Shaping a minibinder against a FluMu N-terminal domain protein

The surface this binder covers combines a helix, neighboring strands and loops, with hydrophobic side chains lying among acidic ones. It belongs to a Mu-like prophage FluMu N-terminal domain-containing protein from Rodentibacter.

Target sequence: MDETPKPDENEAEKSNAEQVKIESNVIEPVAYSVKLRPIHPQSSYGRAGFRFTKEAETVIDVNDITPDKVILLAEDPWLELIPVCEE

Starting binder, 93 residues: SDDEKIEKIKQIVKRIGKYFEKNGLIYPDEERNRAFKIMLKITLPVLYKRIGISDSVKRKATEYLREKFGFSEEEAKEIFNGKFFRPKKRKKQ

Modelled complex:
């Protein structure tokens, strides 16, 4: 029984240009608008470092929140998160 | 064409993945599908409104979303018919 040599390969094919830049009009949100849903038992609610009310939206600039926190807010059943996008 | 529109949806999926990577987010398997599902609910309505979608594209997109990320049929339908974003345009006085 012997060992097989370990071939290492494929260092020469990094960054193969897949140049299909579909200049899609993918809209990035510039902010998120978040309100506490009326069914929540209290009038305000804190999540992910922000506080929300039923009466007014809280607008969070995209540069003030990380994607993990966006997901926390978006998945929270007490909150309604709506992206704000340029037209 | 229908195929081009489905490809635009797949490009949003790629972009979301890059967004996670740039922020050092690594999700285990099931959580990854849930994270993508949530981000797609945020971003796809904007795309759909911009490119317009036919019933054929709606069916293909629904099939893709359900199979890839576990969307329910109702969730996919909400994205087509709901208002899921606000224009940034500010009112002038």
């Amino acid at each position: 029984m012997d060992e097989t040599p370990k071939p290492d390969e494929n260092e020469a094919e990094k960054s193969n240009a897949e140049q299909v830049k579909i200049e899609s009009n993918v809209i990035e949100p510039v902010a998120y608008s978040v309100k506490l849903r009326p069914i929540h038992p209290q009038s305000s609610y804190g999540r992910a470092g922000f506080r929300f009310t039923k009466e007014a939206e809280t607008v969070i600039d995209v540069n003030d929140i990380t994607p993990d926190k966006v997901i926390l807010l978006a998945e929270d059943p007490w909150l309604e998160l709506i992206p704000v996008c340029e037209e | 064409s229908d195929d081009e529109k489905i490809e635009k949806i797949k490009q949003i999926v790629k972009r979301i993945g890059k967004y996670f990577e740039k922020n050092g987010l690594i999700y285990p398997d099931e959580e990854r599908n849930r994270a993508f599902k949530i981000m797609l609910k945020i971003t796809l309505p904007v795309l759909y409104k911009r490119i317009g979608i036919s019933d054929s594209v709606k069916r293909k997109a629904t099939e893709y979303l359900r199979e890839k990320f576990g969307f329910s049929e109702e969730e996919a339908k909400e994205i087509f018919n709901g208002k899921f974003f606000r224009p940034k345009k500010r009112k002038k006085q």

Every structure and outcome here comes from a computer model's prediction of the interface, with nothing measured in a lab. Each design is made from, and compared with, the parent sequence, meaning the best one so far.

1. Problem: Does the binder bind the target better with N23S? Solution: No, it is predicted to bind far worse. In the parent sequence, Asn23 of the binder's first helix rests against target Pro67. Serine may be too short to do so, but the model cannot place this design reliably, so its contacts are unknown. Asn23 stays.

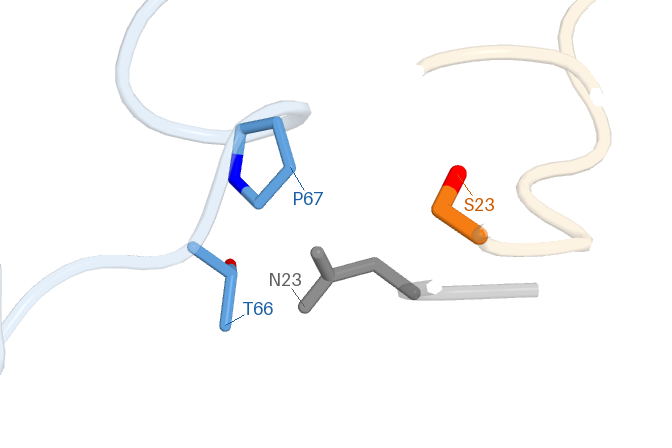
N23S near target Thr66 and Pro67, with the old side chain gray, the new one orange and target residues blue. These views use one predicted model apiece and draw its polar contacts as dashes; the text follows the consensus of the predictions, so the two can differ.

2. Problem: Can you tell whether binding gets worse or better with R34K and M39L? Solution: Much worse, the model predicts. In the binder's second helix, Arg34 forms a salt bridge with target Glu75, and Met39 lies against target Ile71. Lysine keeps the charge and leucine the hydrophobicity, but both have less reach. No dependable pose emerges, and neither substitution can be blamed alone. Both are dropped.

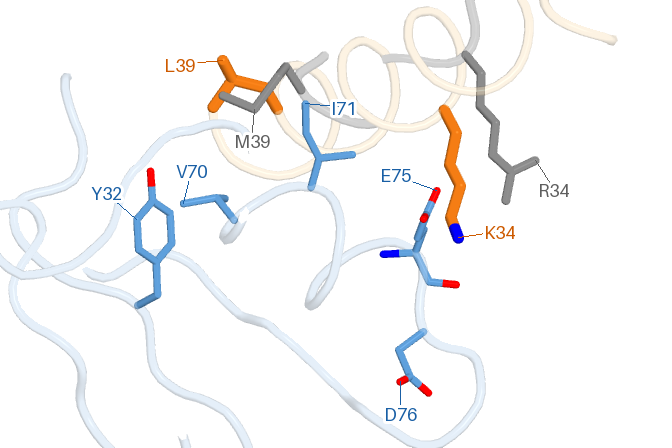
R34K and M39L near target Tyr32, Val70, Ile71, Glu75 and Asp76.

3. Problem: Does R50G do anything to binding at all? Solution: Yes, it greatly weakens predicted binding. Arg50, in the binder's second helix, only grazes target Glu86 and Glu87, yet with glycine the binder's placement becomes uncertain. Losing a positive charge near these acids may matter, as may glycine's tendency to loosen helices. The substitution is discarded.

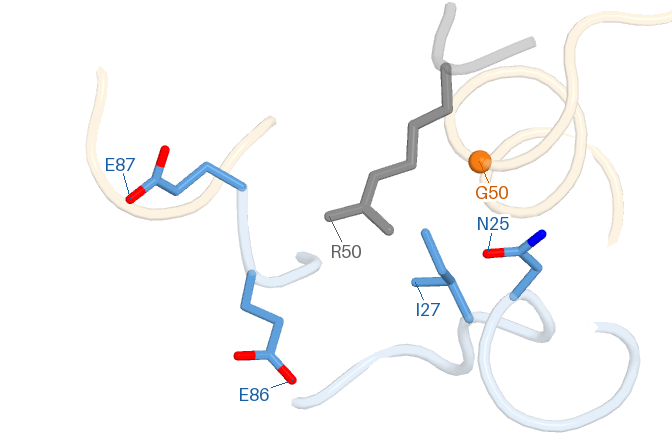
R50G near target Asn25, Ile27, Glu86 and Glu87.

4. Problem: Following I42Y, how does the binder compare with the parent sequence? Solution: It is expected to bind far less well. Ile42, in the binder's second helix, nestles against target Leu81 and Pro83. Tyrosine's large ring and polar hydroxyl may not fit this hydrophobic spot, though there is no trustworthy pose to check. Ile42 stays.

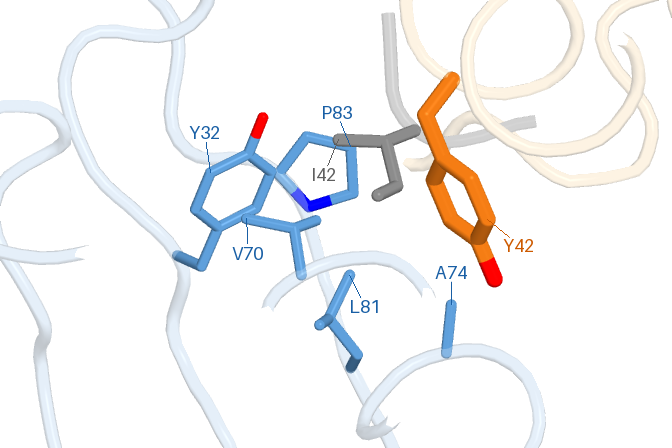
I42Y among target Tyr32, Val70, Ala74, Leu81 and Pro83.

5. Problem: Does the design with I12T and F20W gain or lose affinity? Solution: It loses a great deal of predicted affinity. In the binder's first helix, Ile12 has no consistent target contact, while Phe20 covers target Pro67 and Ile71. Tryptophan could crowd that site, or threonine could weaken the helix. The model settles on no clear arrangement, and neither substitution is kept.

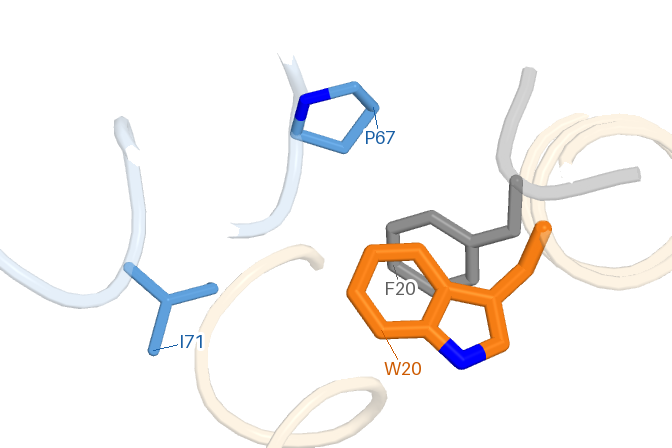
F20W near target Pro67 and Ile71.

6. Problem: Do F20M and F84L improve complementarity at the interface? Solution: No, modelled binding worsens sharply. Binder Met20 fails to hold the contacts that Phe20 makes with target Pro67 and Ile71. In the binder's tail loop, Phe84 brushes target Ile82 and Pro83, whereas Leu84 brushes only Ile82. The binder shifts, and its Val46 leaves target Ile27. The lost ring at position 20 is a plausible cause, though untested alone. Both phenylalanines stay.

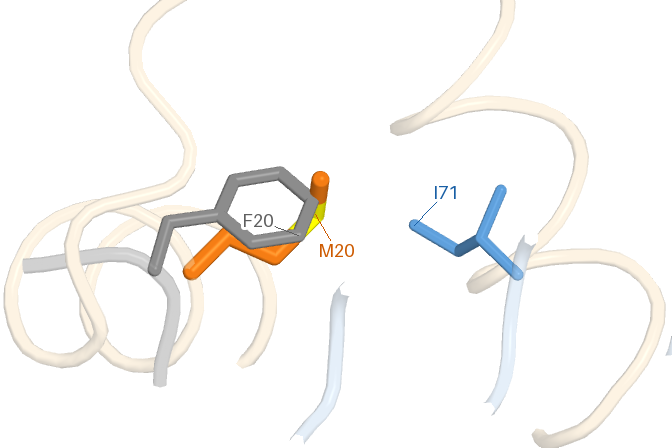
F20M near target Ile71.

7. Problem: Does the binder bind better with F20G and V46I? Solution: No, the prediction is far worse. Glycine removes the binder ring that covers target Pro67 and Ile71, while isoleucine adds bulk where Val46, in the second helix, meets target Ile27 and Cys85. No reliable pose results, and the pair is dropped. Larger, more flexible and absent side chains at position 20 have now all fared badly, suggesting a preference for phenylalanine, although each came with another substitution.

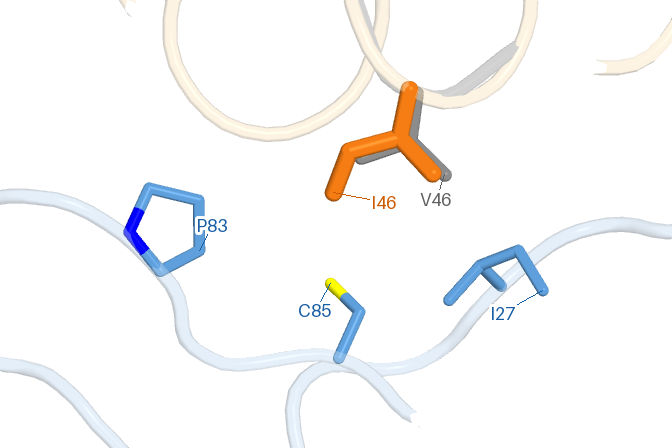
V46I near target Ile27, Pro83 and Cys85.

8. Problem: Is binding likely to get worse or better with T43H? Solution: Better, according to the model. Thr43, in the binder's second helix, makes no lasting target contact. His43 reaches target Pro29 and hydrogen bonds to target Tyr32, so a longer, polar ring seems to suit this site. Binder Tyr19 also gains a hydrogen bond to the backbone of target Val62, and binder Met39 and Ile42 meet target Val70 and Tyr32 respectively, although Phe20 loses touch with target Ile71. This design becomes the parent sequence.

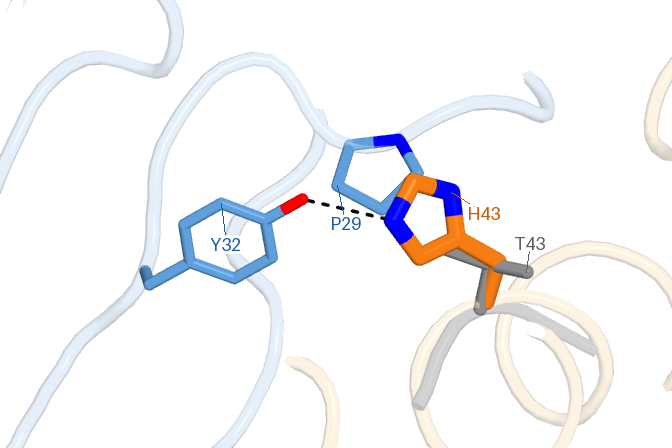
T43H near target Pro29 and Tyr32.

9. Problem: Do R50K and K92R do anything to binding? Solution: Yes, they strengthen it in the prediction. Binder Arg50 now lies against target Val26 and Ile27 and hydrogen bonds to the backbones of Val26 and Glu86. Lys50 keeps the Ile27 contact and bonds to the backbones of Glu86 and Glu87. In the binder's tail, Arg92 forms a salt bridge with target Glu87, which Lys92 does not, and binder Val46 gains target Pro29. Both positions stay positive beside the target's acidic end, and either could explain the gain. Both substitutions join the parent sequence.

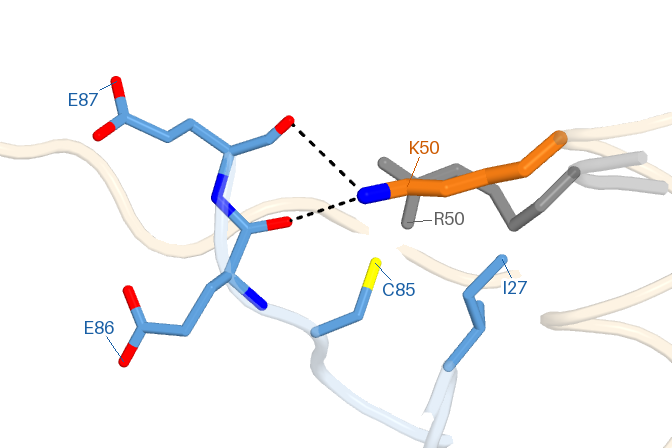
R50K near target Ile27, Cys85, Glu86 and Glu87.

10. Problem: Following P87F and K89V, how does the binder compare with the parent sequence? Solution: It is predicted to bind worse. In the binder's tail, Pro87 just skims target Pro83, whereas Phe87 presses against Pro83 and Cys85. Val89 touches target Glu87 as Lys89 does, but without the complementary charge. Binder Lys50 loses target Ile27, while new contacts appear elsewhere, including a salt bridge from binder Arg86 to target Glu80. Perhaps proline's rigidity or lysine's charge outweighs these additions. Neither substitution is kept.

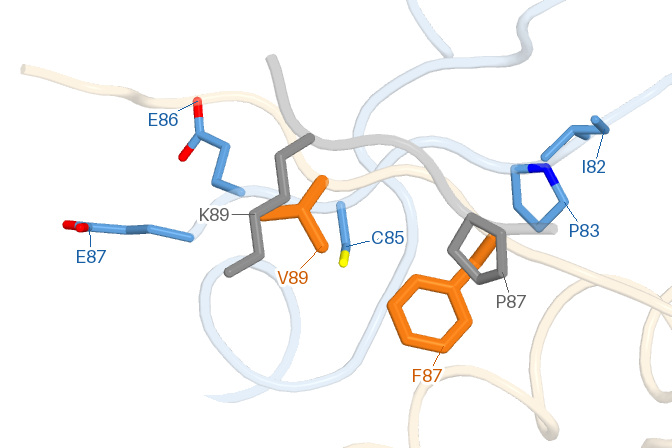
P87F and K89V near target Ile82, Pro83, Cys85, Glu86 and Glu87.

11. Problem: Does the design with R15H and L47F gain or lose affinity? Solution: It loses heavily in computed affinity. Arg15, in the binder's first helix, forms a salt bridge with target Glu28; the mostly neutral His15 touches Glu28 without one. In the second helix, Leu47 contacts target Ile27, but Phe47 meets Val26 instead. The binder moves, and despite a new salt bridge from its Lys8 to target Glu23, its Tyr19, Ile42 and Val46 lose contacts. Lost charge or added bulk could be responsible, and both substitutions are dropped.

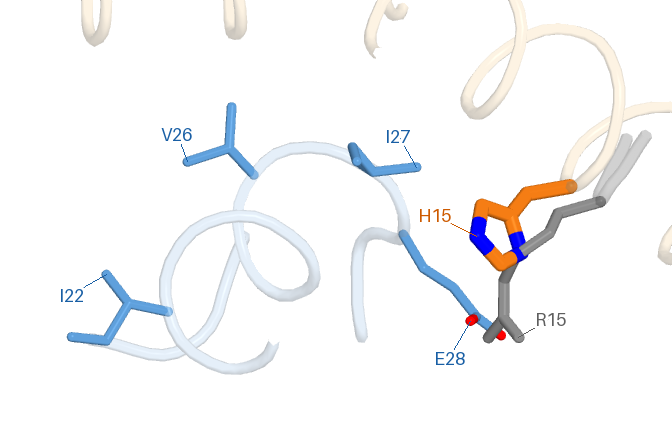
R15H near target Ile22, Val26, Ile27 and Glu28.

12. Problem: Do E7D and R34E improve complementarity? Solution: No, predicted binding falls steeply. Position 7, in the binder's first helix, has no regular target contact with either acid. Glu34 loses Arg34's salt bridge to target Glu75 and presumably repels it. The pose changes, and binder Ile38 also leaves Glu75. Charge reversal is the likelier culprit, though it is not isolated. The parent sequence stands.

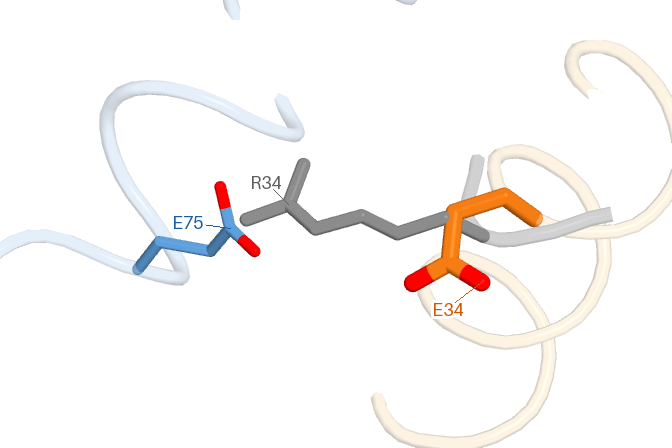
R34E near target Glu75.

13. Problem: Does the binder bind better with K91L? Solution: No, it is expected to bind worse. Neither lysine nor leucine at this position in the binder's tail holds a target contact, yet the pose shifts. The contacts do not explain the result; reduced long-range attraction to the acidic target is one possibility. Lys91 stays.

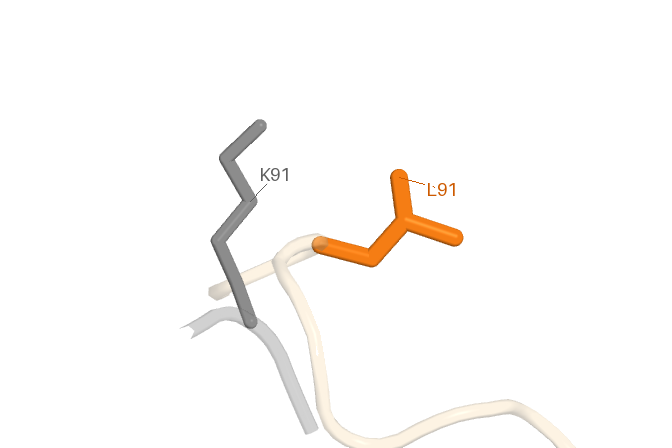
K91L, with no target residue close enough to be drawn.

14. Problem: Can you tell whether binding gets worse or better with I38L? Solution: Far worse, in the model. Leu38, in the binder's second helix, touches target Ile71 and Glu75 just as Ile38 does. However, the binder repositions, its Tyr19 losing the bond to target Val62 and its Val46 parting from target Ile27. The two side chains differ only in branching, which suggests that exact shape helps seat this helix. Ile38 stays.

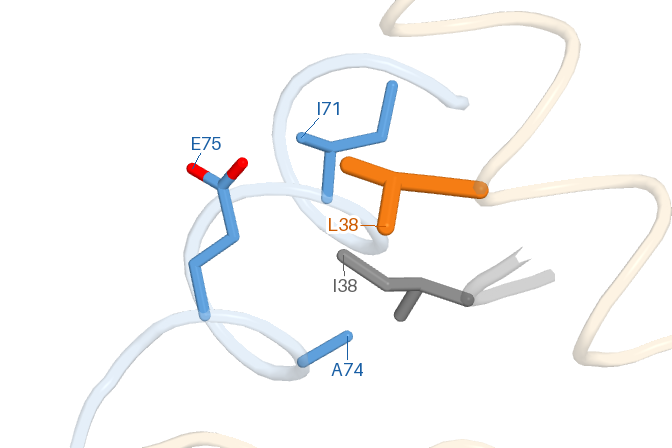
I38L near target Ile71, Ala74 and Glu75.

15. Problem: Do K18E and P87A do anything to binding? Solution: Yes, they markedly weaken modelled binding. Position 18, in the binder's first helix, has no stable target contact before or after, and Ala87 loses proline's faint touch on target Pro83. Binder Val46 loses target Ile27, Pro29 and Cys85. Added negative charge or a floppier tail may be the cause, and the latter would also fit design 10. Both substitutions are discarded.

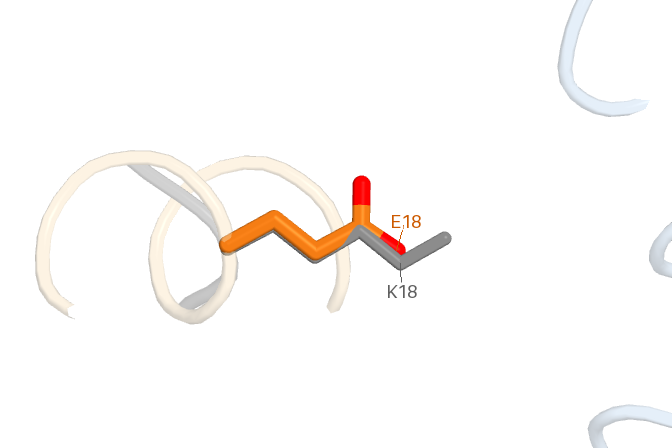
K18E, with no target residue close enough to be drawn.

16. Problem: Following Y19R and T62S, how does the binder compare with the parent sequence? Solution: It is predicted to bind better. Tyr19, in the binder's first helix, lies against target Pro67 and hydrogen bonds to the backbones of Val62 and Ile65. Arg19 preserves all this and adds a hydrogen bond to target Tyr32, as befits a long side chain rich in donors. Binder Lys8 gains a salt bridge with target Glu23 and binder Ile12 meets Ile27 and Glu28, while Ile42, Val46 and Lys50 shed some packing. Binder position 62, in the third helix, has no persistent target contact either way, so Arg19 is the likelier contributor, though untested alone. Both substitutions enter the parent sequence.

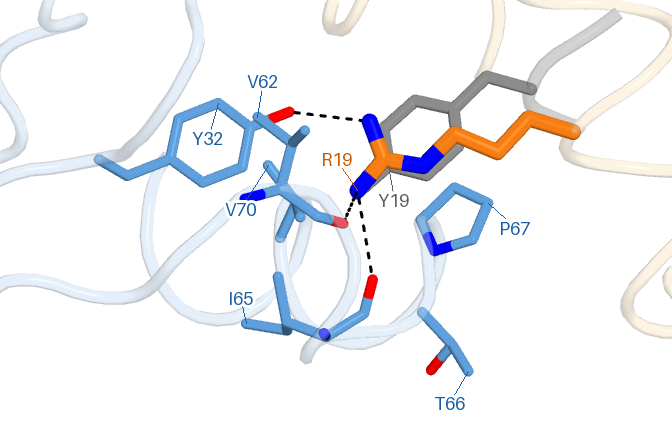
Y19R among target Tyr32, Val62, Ile65, Thr66, Pro67 and Val70.

17. Problem: Does the design with Y27L and A35P gain or lose affinity? Solution: It loses much of its predicted affinity. Binder loop residue Tyr27 grazes target Asp68, a contact Leu27 lacks. Pro35, like Ala35, only brushes target Ile71, but proline cannot donate a backbone hydrogen bond and may distort the second helix. The pose shifts, and binder Lys8 and Ile12 lose target Glu23 and Ile27 respectively. Neither substitution is tested alone or kept.

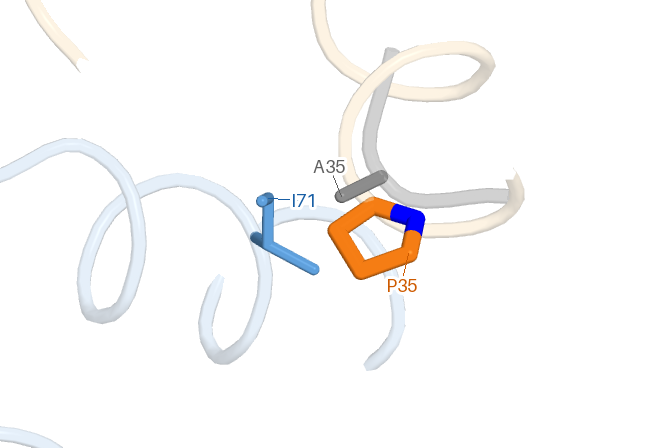
A35P near target Ile71.

The best design overall is design 16, which carries Y19R, T43H, R50K, T62S and K92R. It has a confidently modelled interface and is predicted to bind far better than the starting binder.

Final sequence: SDDEKIEKIKQIVKRIGKRFEKNGLIYPDEERNRAFKIMLKIHLPVLYKKIGISDSVKRKASEYLREKFGFSEEEAKEIFNGKFFRPKKRKRQ

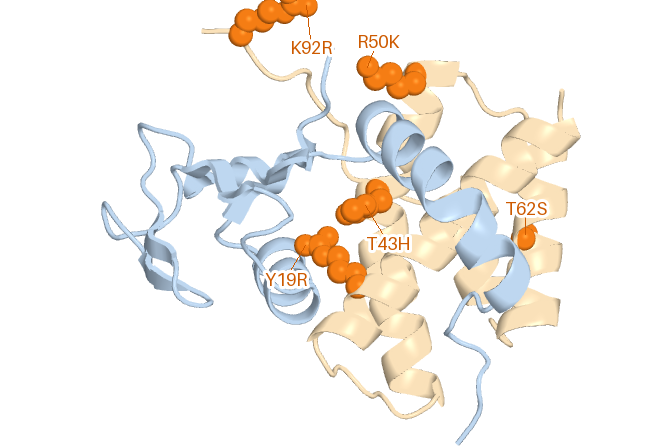
The final complex, with the target pale blue, the binder pale orange and side chains that differ from the start as orange spheres.

The predictions favor a closely fitted hydrophobic center: binder Phe20, Ile38 and Met39 over target Ile71, Ile42 against Tyr32, Leu81 and Pro83, and Val46 and Leu47 against Ile27. Beside it they favor hydrogen bonders with enough reach, His43 and Arg19, both engaging target Tyr32, along with Asn23 against target Pro67.

Around the edge, the predictions favor positive side chains: binder Lys8 for target Glu23, Arg15 for Glu28, Arg34 for Glu75 and Lys50 near Glu86. A basic tail lies along the target's last strand, making backbone hydrogen bonds to Pro83 and Cys85 and a salt bridge from Lys88 to Glu57. The salt bridge from binder Arg92 does not persist in the final model.

The predictions disfavor reshaping Ile38, enlarging Ile42, shortening Asn23 and removing the positive charge at positions 50 or 91. Less certainly, since the evidence comes from paired substitutions, they also disfavor replacing Phe20, Arg15, Arg34 or Pro87, adding negative charge and putting proline in the second helix.